Engineer: A tryptophan sits on a helix of our target, among acidic side chains. The target is a pyridoxamine 5'-phosphate oxidase putative domain-containing protein from Actinomycetes, and the binder is a nanobody, numbered sequentially rather than by an antibody scheme.

The target sequence: MNNEDSPINAVEEDTCWGYLDTAPVGRLATSVDDQPEIFPVNYVVDGPSVVFRTAEGSKLDEIVRNHAVAFEADGWKEEGGWSVVLRGTAEVITGTDELARCEKLPLRPWIPTAKKTWVRIEPDTITGRTFAFGPEPTS

The starting nanobody: QWQLVESGGGLVQAGGSLRLSCTASGFIIEMYVMGWYRQTAGNEREWVAFILKSGSKRYADSVKGRFTISRDNAKNTVYLQMNSLKPEDTAVYYCAALDLEEEKRSWGQGTPVTVSS

In silico complex, binder last:
């Protein structure tokens, strides 16, 4: 027994990836020239890493070319929730074999726009937490 | 009562191969994150490979390209195929199941692997 009485608990890497595997949308955080931006992306876990598509020539397409990024996803239910943060390097996928494999991934974009650029976030670190809801203990 | 039983460990020469098996009872492995871990004397247990509910797989850098995790849902069994074994792979190997909803992990008893030079 350690901090299991806490309403907020850190989780291990396999748990982090397990949670990411359950959610369809996350938030990509970028910082170029000290200008932070956040982009919602529809993603899939592969490898595991985080893979998503973006519109060719978009601002996001330009930002993610070999840049350090952070990525966050979360989930909630009545009893509690989870949040996972991944830090890594975003890279545009250009290899023919890798692109062919990506086209088979179960990514279903929510926004009906043409998105032809595949981006992979190669993880450096991944951290996560769970949250528990409940009544205050009665002394 | 969840049970995980590992098998397939043993003594092998460097460059050889072993296939570990982990058969589960009391739960259906397809519904959980399944993984292989290893532990050497005096060190903490470290993850080696895991397979997500979706089937996506991740490997530690030290084994990438040499080890393959897989599952057979019909047999309720997870495998670790270990090729090109090195003396550094010598450890006790444990199978684990992670229940994301209950936030708990169940462990097998472990199967020793020794790789001789």
């Amino acid at each position: 027994m350690n901090n299991e009485d806490s309403p907020i608990n850190a989780v291990e890497e396999d748990t982090c990836w397990g949670y990411l595997d359950t959610a369809p949308v996350g938030r990509l955080a970028t910082s170029v020239d000290d200008q932070p931006e956040i982009f919602p992306v529809n993603y899939v876990v592969d490898g595991p890493s985080v893979v998503f598509r973006t519109a060719e020539g978009s601002k996001l397409d330009e930002i993610v070319r070999n840049h350090a990024v952070a990525f966050e996803a979360d989930g909630w239910k009545e009893e509690g929730g989870w949040s996972v943060v991944l830090r890594g390097t975003a890279e545009v996928i250009t290899g023919t074999d890798e692109l062919a494999r990506c086209e088979k991934l179960p990514l279903r974009p929510w926004i009906p726009t043409a998105k032809k650029t595949w981006v992979r976030i190669e993880p450096d670190t991944i951290t996560g937490r769970t949250f528990a809801f409940g009544p205050e203990p009665t002394s | 009562q969840w049970q995980l039983v590992e098998s397939g460990g043993g003594l092998v020469q460097a460059g050889g191969s072993l296939r570990l098996s982990c058969t589960a009872s009391g739960f259906i492995i397809e519904m959980y994150v399944m993984g292989w871990y290893r532990q050497t004397a005096g060190n903490e247990r470290e993850w080696v490979a895991f397979i997500l509910k979706s089937g996506s797989k991740r490997y530690a850098d030290s084994v990438k390209g040499r080890f393959t995790i897989s599952r057979d849902n019909a047999k309720n069994t997870v495998y670790l195929q270990m090729n090109s074994l090195k003396p550094e792979d010598t450890a006790v190997y444990y199978c684990a199941a992670l229940d994301l909803e209950e936030e708990k992990r169940s462990w097998g008893q472990g199967t020793p692997v020794t790789v001789s030079s």

Analyst: That tryptophan is Trp17, and the binder's CDR2 covers it, while CDR3 lies along the same helix around target Asp14 and Tyr19. All structures and binding effects here are computed predictions, not laboratory measurements.

Engineer: Take L52W with E103D. Binder Leu52 in CDR2 rests on target Trp17 and Asp21, and Glu103 in CDR3 hydrogen-bonds to target Thr130.

Analyst: Predicted binding is greatly reduced, and the mutant has no reliable pose. Tryptophan may be too bulky, or the shorter aspartate may fall short of Thr130. The starting design remains the current lead.

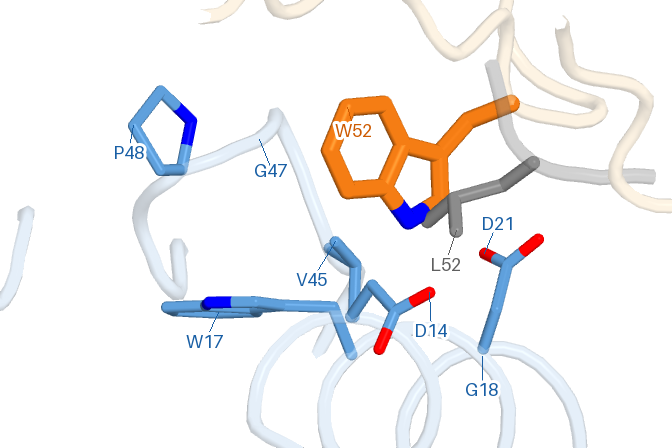
L52W is shown near target Trp17 and Asp21, with the old side chain gray, the new one orange and target residues blue. Here and below, any dashes link polar atoms that lie close in one sampled model; the text goes by what most predictions agree on, which may be fewer bonds.

Engineer: What about F50K and R58Y, both in CDR2? Phe50 lies against target Asp14 and Trp17. Arg58 forms a salt bridge with target Glu13, touches Trp17 and Pro48, and hydrogen-bonds to the Pro48 backbone.

Analyst: The pair reduces predicted binding. Lys50 gains a salt bridge to Asp14, and Tyr58 rests on target Trp17, Gly47 and Pro48. However, binder Trp47, Leu52 and Ser56 all lose contacts, which may outweigh the new charge pair.

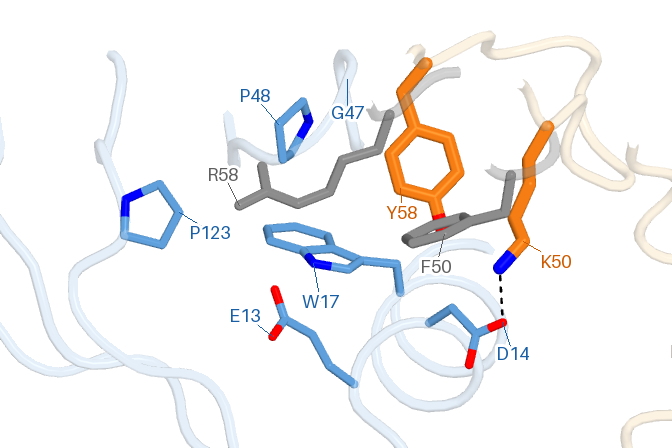
F50K and R58Y appear with target Glu13, Asp14, Trp17 and Pro48.

Engineer: And F50Y with L52Y, putting tyrosines where binder Phe50 and Leu52 meet target Trp17?

Analyst: Predicted binding is sharply reduced, with no dependable placement of the binder. The patch may lack room for an added hydroxyl or a larger ring, but either replacement could be responsible.

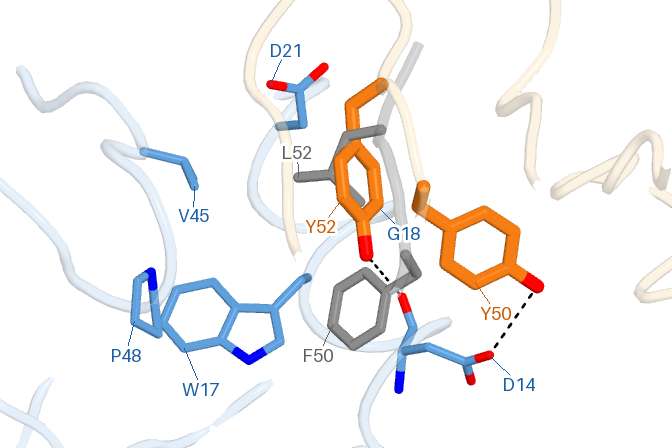
F50Y and L52Y are drawn beside target Asp14, Trp17 and Asp21.

Engineer: Suppose the same residues, spanning target Asp14, Trp17 and Asp21, take F50W and L52D.

Analyst: Again predicted binding is much reduced, and the pose is uncertain. Tryptophan could crowd the helix, while aspartate would bring a negative charge toward Asp21.

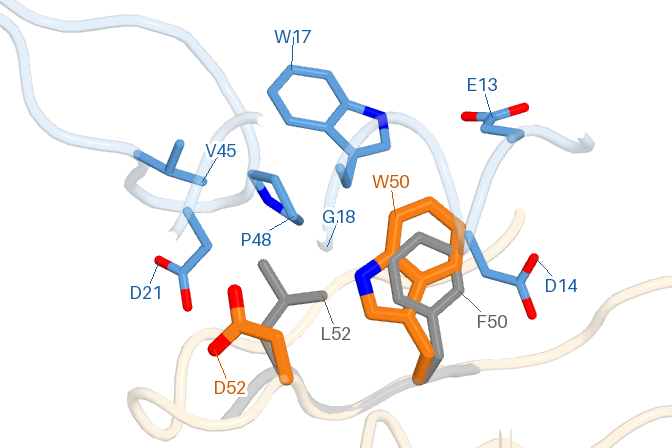
F50W and L52D are overlaid on the earlier pose near target Asp14, Trp17 and Asp21.

Engineer: How does L52D fare with K53R? Beside Leu52 and its hold on target Trp17, binder Lys53 only grazes target Asp21.

Analyst: There is a large reduction in predicted binding, and no trustworthy complex. Since K53R keeps its charge, I suspect the loss of leucine's nonpolar surface, though L52D is never seen alone.

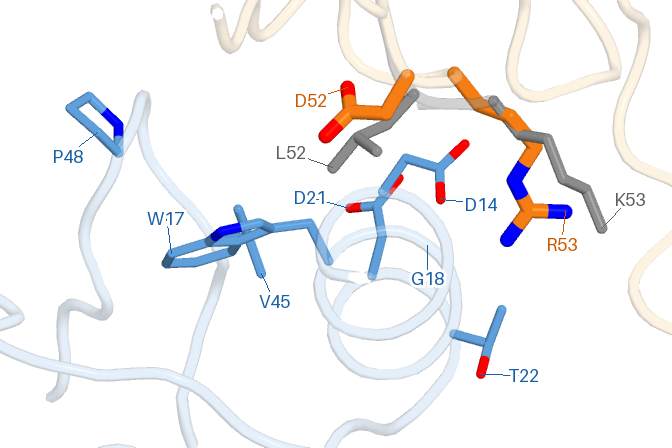
L52D and K53R appear with target Trp17, Asp21 and Thr22.

Engineer: Consider F50L with R105E. Binder Phe50 covers target Asp14 and Trp17, and Arg105 in CDR3 makes salt bridges with target Glu12 and Asp14.

Analyst: This mutant's predicted binding is greatly reduced, and its position is unresolved. Glutamate would plausibly be repelled by that acidic patch, and losing the aromatic ring may add to the cost.

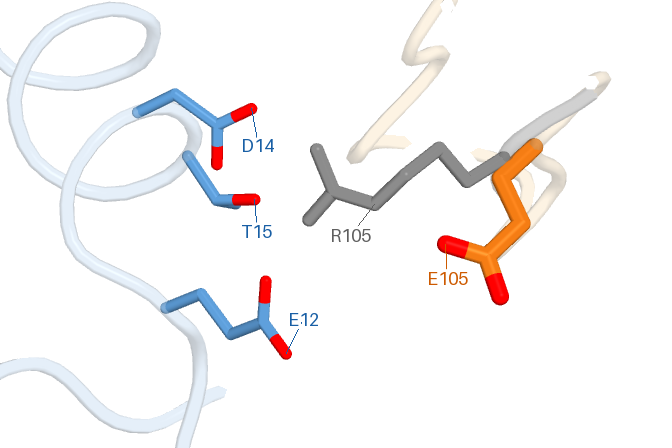
R105E is overlaid on the earlier pose beside target Glu12, Asp14 and Thr15.

Engineer: What of K53R with E103I? Binder Lys53 skims target Asp21, and binder Glu103 touches and hydrogen-bonds to target Thr130.

Analyst: Predicted binding is improved, so this becomes the current lead. Arg53 brushes target Asp21 and Thr22, and Ile103 settles against target Val11 and Thr130, though binder Arg58 loses its packing on target Pro48. Nonpolar contact or less negative charge may help, but neither replacement can take sole credit.

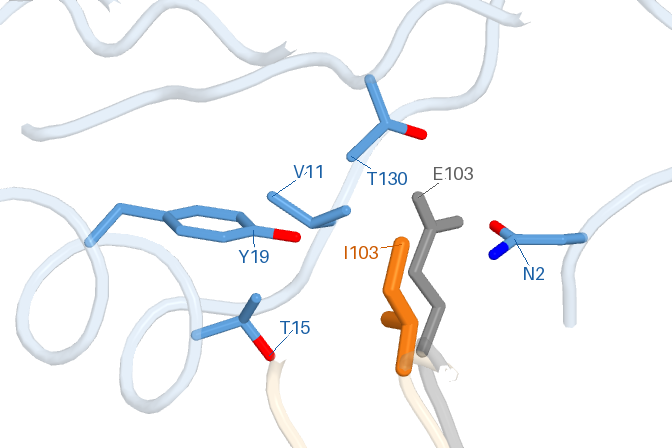
E103I is shown with target Val11, Tyr19 and Thr130.

Engineer: From there, try L98I and E102R in CDR3. Leu98 contacts target Asp14 and Thr15, while Glu102 has no consistent partner.

Analyst: Together they improve predicted binding, and both join the current lead. Ile98 keeps only the Asp14 contact, and Arg102 has no lasting partner either, so the contacts don't explain the gain. A more positive loop might suit this acidic surface from a distance.

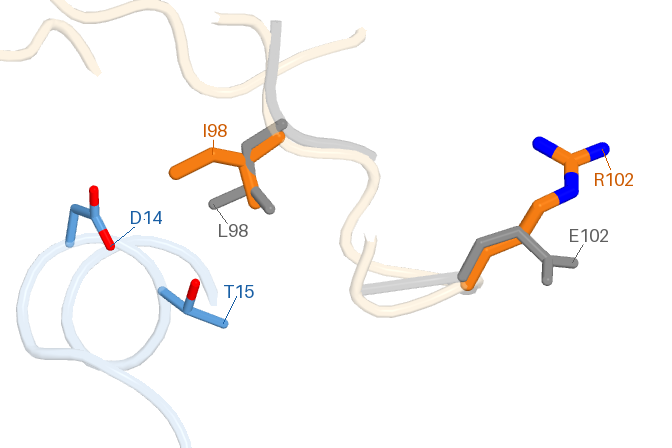
L98I and E102R are drawn with target Asp14 and Thr15.

Engineer: How about K57Y with L100N? Lys57 in CDR2 lightly touches target Gly47 and Pro48. Leu100 in CDR3 nestles among target Thr15, Gly18 and Tyr19, its backbone hydrogen-bonding to Tyr19.

Analyst: Predicted binding is strongly reduced, and no credible pose emerges. Glycine leaves a hollow on a helix that leucine can fill, and polar asparagine is probably a poor substitute. Tyr57 may also contribute.

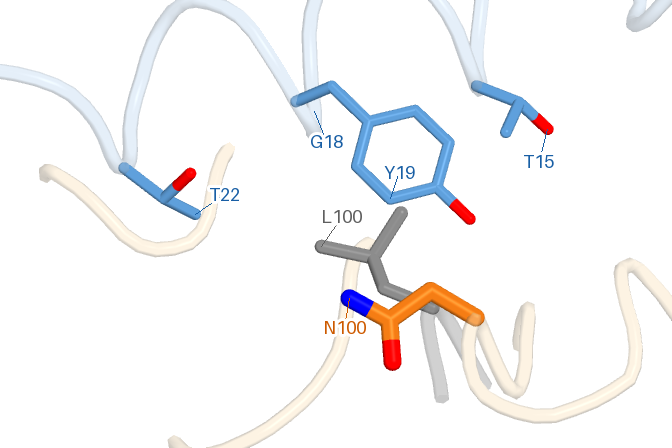
L100N is overlaid on the earlier pose among target Thr15, Gly18 and Tyr19.

Engineer: And K57T with R105Y? Binder Lys57 skirts target Gly47 and Pro48, and in the current lead Arg105 pairs with target Asp14.

Analyst: The result is greatly reduced predicted binding. Thr57 makes no persistent contact, and Tyr105 offers Asp14 a hydrogen bond in place of the salt bridge. A neutral donor likely serves that carboxylate less well than a positive charge.

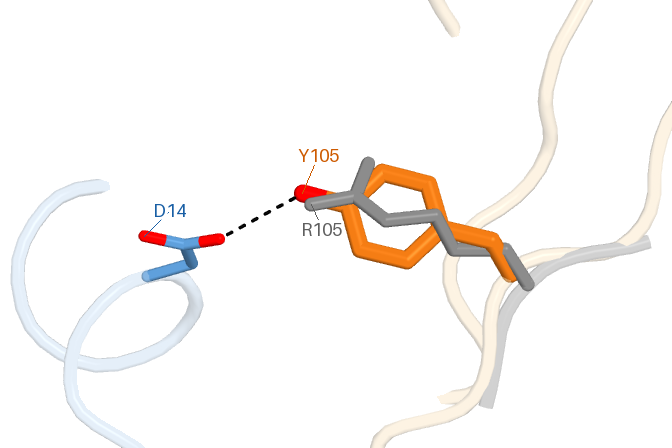
R105Y appears beside target Asp14, with the old binder overlaid on the new pose.

Engineer: What happens with I98L and I103G? Binder Ile98 leans on target Asp14, and binder Ile103 on target Thr130.

Analyst: Predicted binding is reduced by a wide margin. Leu98 regains target Thr15, but Gly103 loses Thr130, and binder Arg58 trades its hydrogen bond to target Pro48 for packing on Glu13. Earlier leads carry Leu98, so the missing side chain and added flexibility at 103 seem the likelier cause.

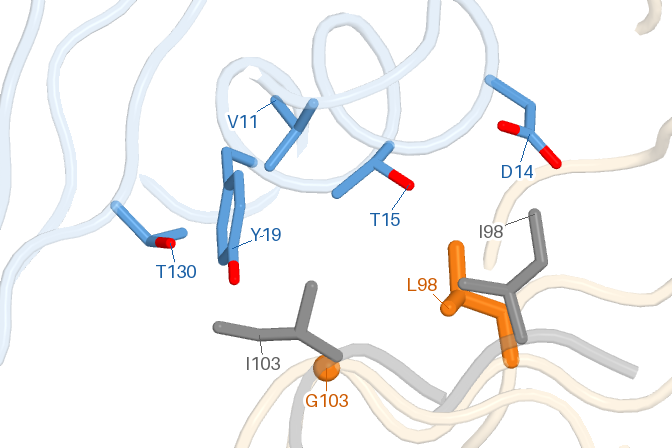
I98L and I103G are shown with target Asp14, Thr15 and Thr130.

Engineer: Take K57N with E101W. Binder Lys57 brushes target Gly47 and Pro48, and Glu101 in CDR3 forms a salt bridge with target Lys77.

Analyst: That sharply reduces predicted binding. Asn57 keeps the same faint contacts, while Trp101 lies against Lys77 without balancing its charge. The lost salt bridge is the most plausible explanation.

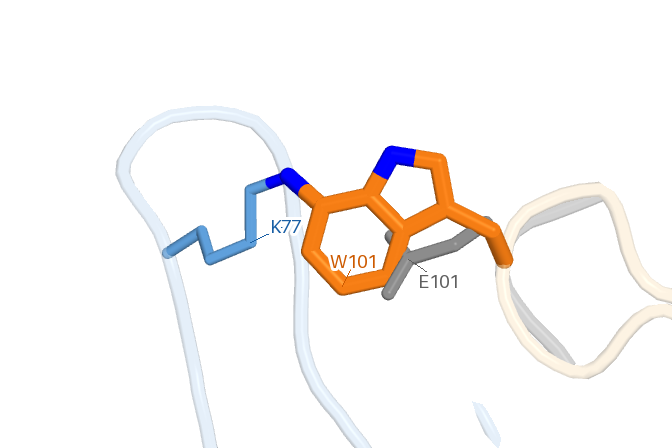
E101W is drawn beside target Lys77.

Engineer: What about K57I with I103E? Binder Lys57 still grazes target Gly47 and Pro48, and Ile103 rests on target Thr130.

Analyst: Predicted binding is essentially unchanged, and the current lead stays. Ile57 grazes the same residues, and Glu103 recovers its hydrogen bond to Thr130. Binder Arg105 gains a hydrogen bond to target Thr15, while binder Glu101 loses its salt bridge. Position 103 apparently accepts either side chain, unless the replacements offset each other.

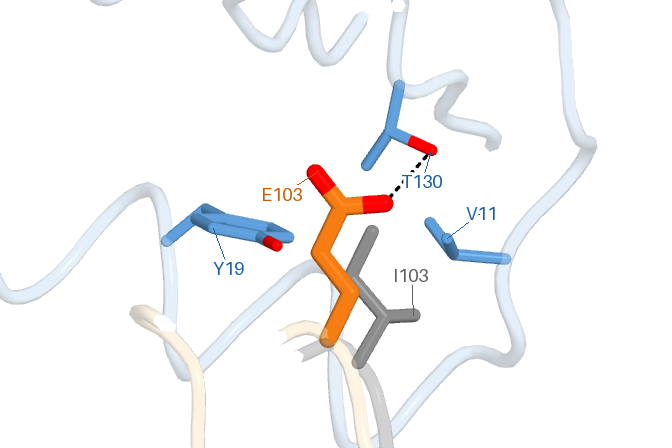
I103E appears with target Val11, Tyr19 and Thr130.

Engineer: And V33F with L100I? Val33 in CDR1 just reaches target Asp14 and Gly18, and binder Leu100 covers target Thr15, Gly18 and Tyr19.

Analyst: Predicted binding is greatly reduced, leaving no reliable pose to inspect. Phenylalanine may crowd the helix, or isoleucine, which branches nearer the backbone, may fit poorly over Gly18.

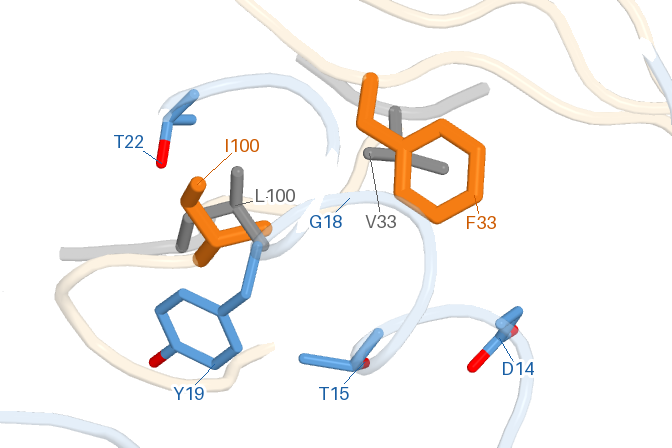
V33F and L100I are shown near target Asp14, Gly18 and Tyr19.

Engineer: Suppose K57I comes with R58N. Beside the lightly engaged Lys57, binder Arg58 pairs with target Glu13, contacts Trp17 and Pro48, and hydrogen-bonds to the Pro48 backbone.

Analyst: This mutant shows improved predicted binding and becomes the current lead. Ile57 skims target Gly47, and Asn58 sits against Gly47 and Pro48. With the salt bridge gone, the contacts don't readily account for the gain. A compact side chain may fit this target loop better, but R58N is not isolated.

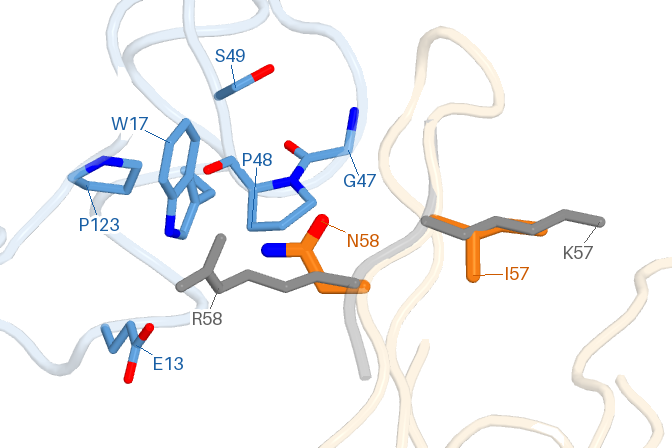
K57I and R58N are drawn with target Glu13, Trp17, Gly47 and Pro48.

Engineer: How do R53Y and N58D fare? Binder Arg53 brushes target Asp21 and Thr22, and Asn58 meets target Gly47 and Pro48.

Analyst: They greatly reduce predicted binding, and the binder has no settled placement. Aspartate is about asparagine's size, so its charge near target Glu13 is a suspect, as is the bulky ring at 53.

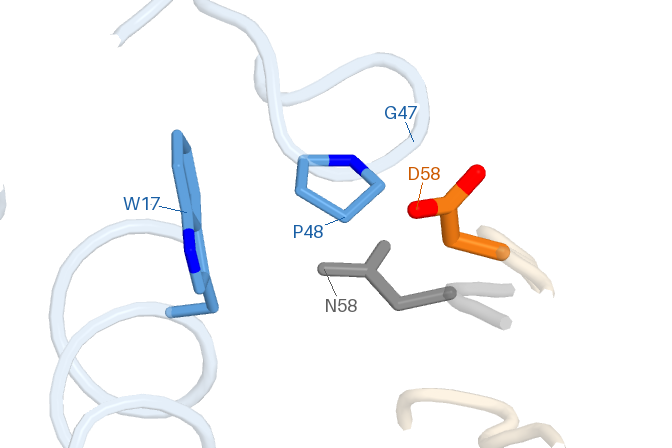
N58D appears beside target Trp17, Gly47 and Pro48.

Engineer: Consider N58Y with I103N, changing the binder's contacts with target Gly47 and Pro48 and with target Thr130.

Analyst: Predicted binding is reduced. Tyr58 adds contact with target Trp17 and hydrogen-bonds to the Gly47 backbone, while binder Ser56 loses its own bond there. Asn103 touches and hydrogen-bonds to Thr130, and binder Ile98 reaches target Thr15. Both mutants carrying Tyr58 lose the Ser56 bond, suggesting that the ring disturbs CDR2.

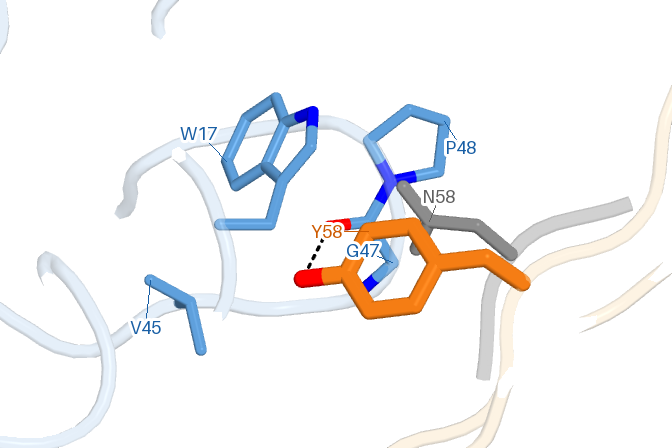
N58Y is shown with target Trp17, Gly47 and Pro48.

Engineer: What about S54I with E101R? Ser54 in CDR2 hydrogen-bonds to target Asp21 through side chain and backbone, and binder Glu101 pairs with target Lys77.

Analyst: Predicted binding is strongly reduced. Ile54 touches Asp21 and keeps the backbone bond but lacks the hydroxyl, and Arg101 puts a positive charge near Lys77. These costs probably outweigh the contacts that binder Leu100 gains with target Thr15 and binder Arg105 with target Glu12.

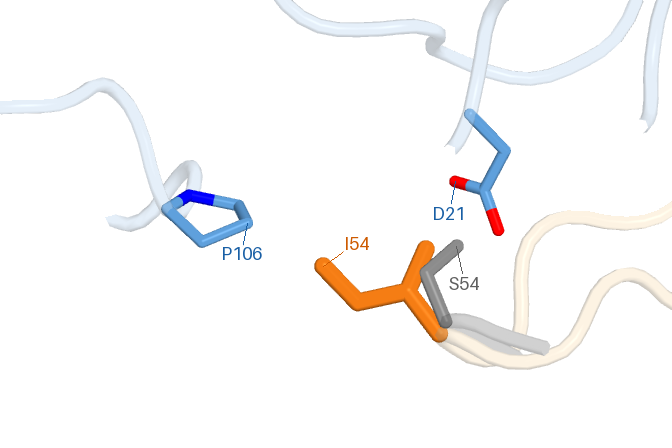
S54I is drawn with target Asp21 and Pro106.

Engineer: Which design comes out best overall?

Analyst: The one carrying K53R, K57I, R58N, L98I, E102R and E103I. Its predicted binding is greatly improved over the start, and its interface is modelled with confidence.

Its sequence: QWQLVESGGGLVQAGGSLRLSCTASGFIIEMYVMGWYRQTAGNEREWVAFILRSGSINYADSVKGRFTISRDNAKNTVYLQMNSLKPEDTAVYYCAAIDLERIKRSWGQGTPVTVSS

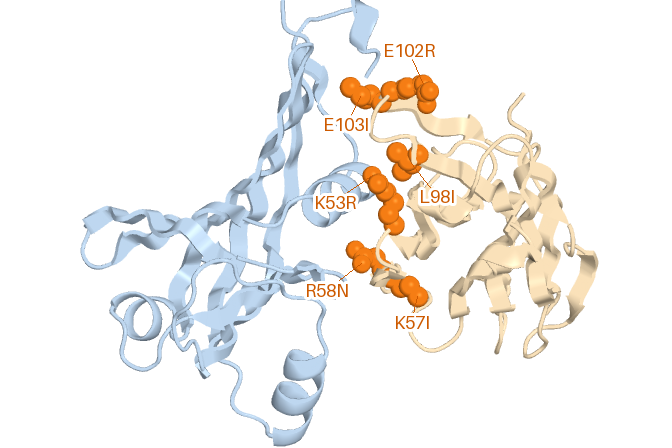
The whole final complex shows the target in pale blue and the binder in pale orange, with side chains that differ from the start as orange spheres.

Engineer: So what does this target want from a binder?

Analyst: The predictions favor a closely fitted nonpolar core, with binder Phe50 and Leu52 on target Trp17, and binder Leu100 over target Gly18 and Tyr19. Around it they favor matched polar partners: positive Arg105 for target Asp14, negative Glu101 for target Lys77, and the Ser54 hydroxyl for target Asp21. Binder Tyr37, Trp47 and Ser56, which are never varied, hydrogen-bond to target Asp14, Glu13 and Gly47 respectively.

At the edges, the favored binder has compact, neutral Asn58 against target Gly47 and Pro48, Ile98 on target Asp14, and a side chain at 103 that reaches target Thr130. Because the replacements come in pairs, these preferences are inferences. On that footing, the predictions favor avoiding bulk or charge at binder position 52, substitutes for Phe50 or Leu100, tyrosine or aspartate at 58, glycine at 103, and neutral or reversed charges at 101 and 105.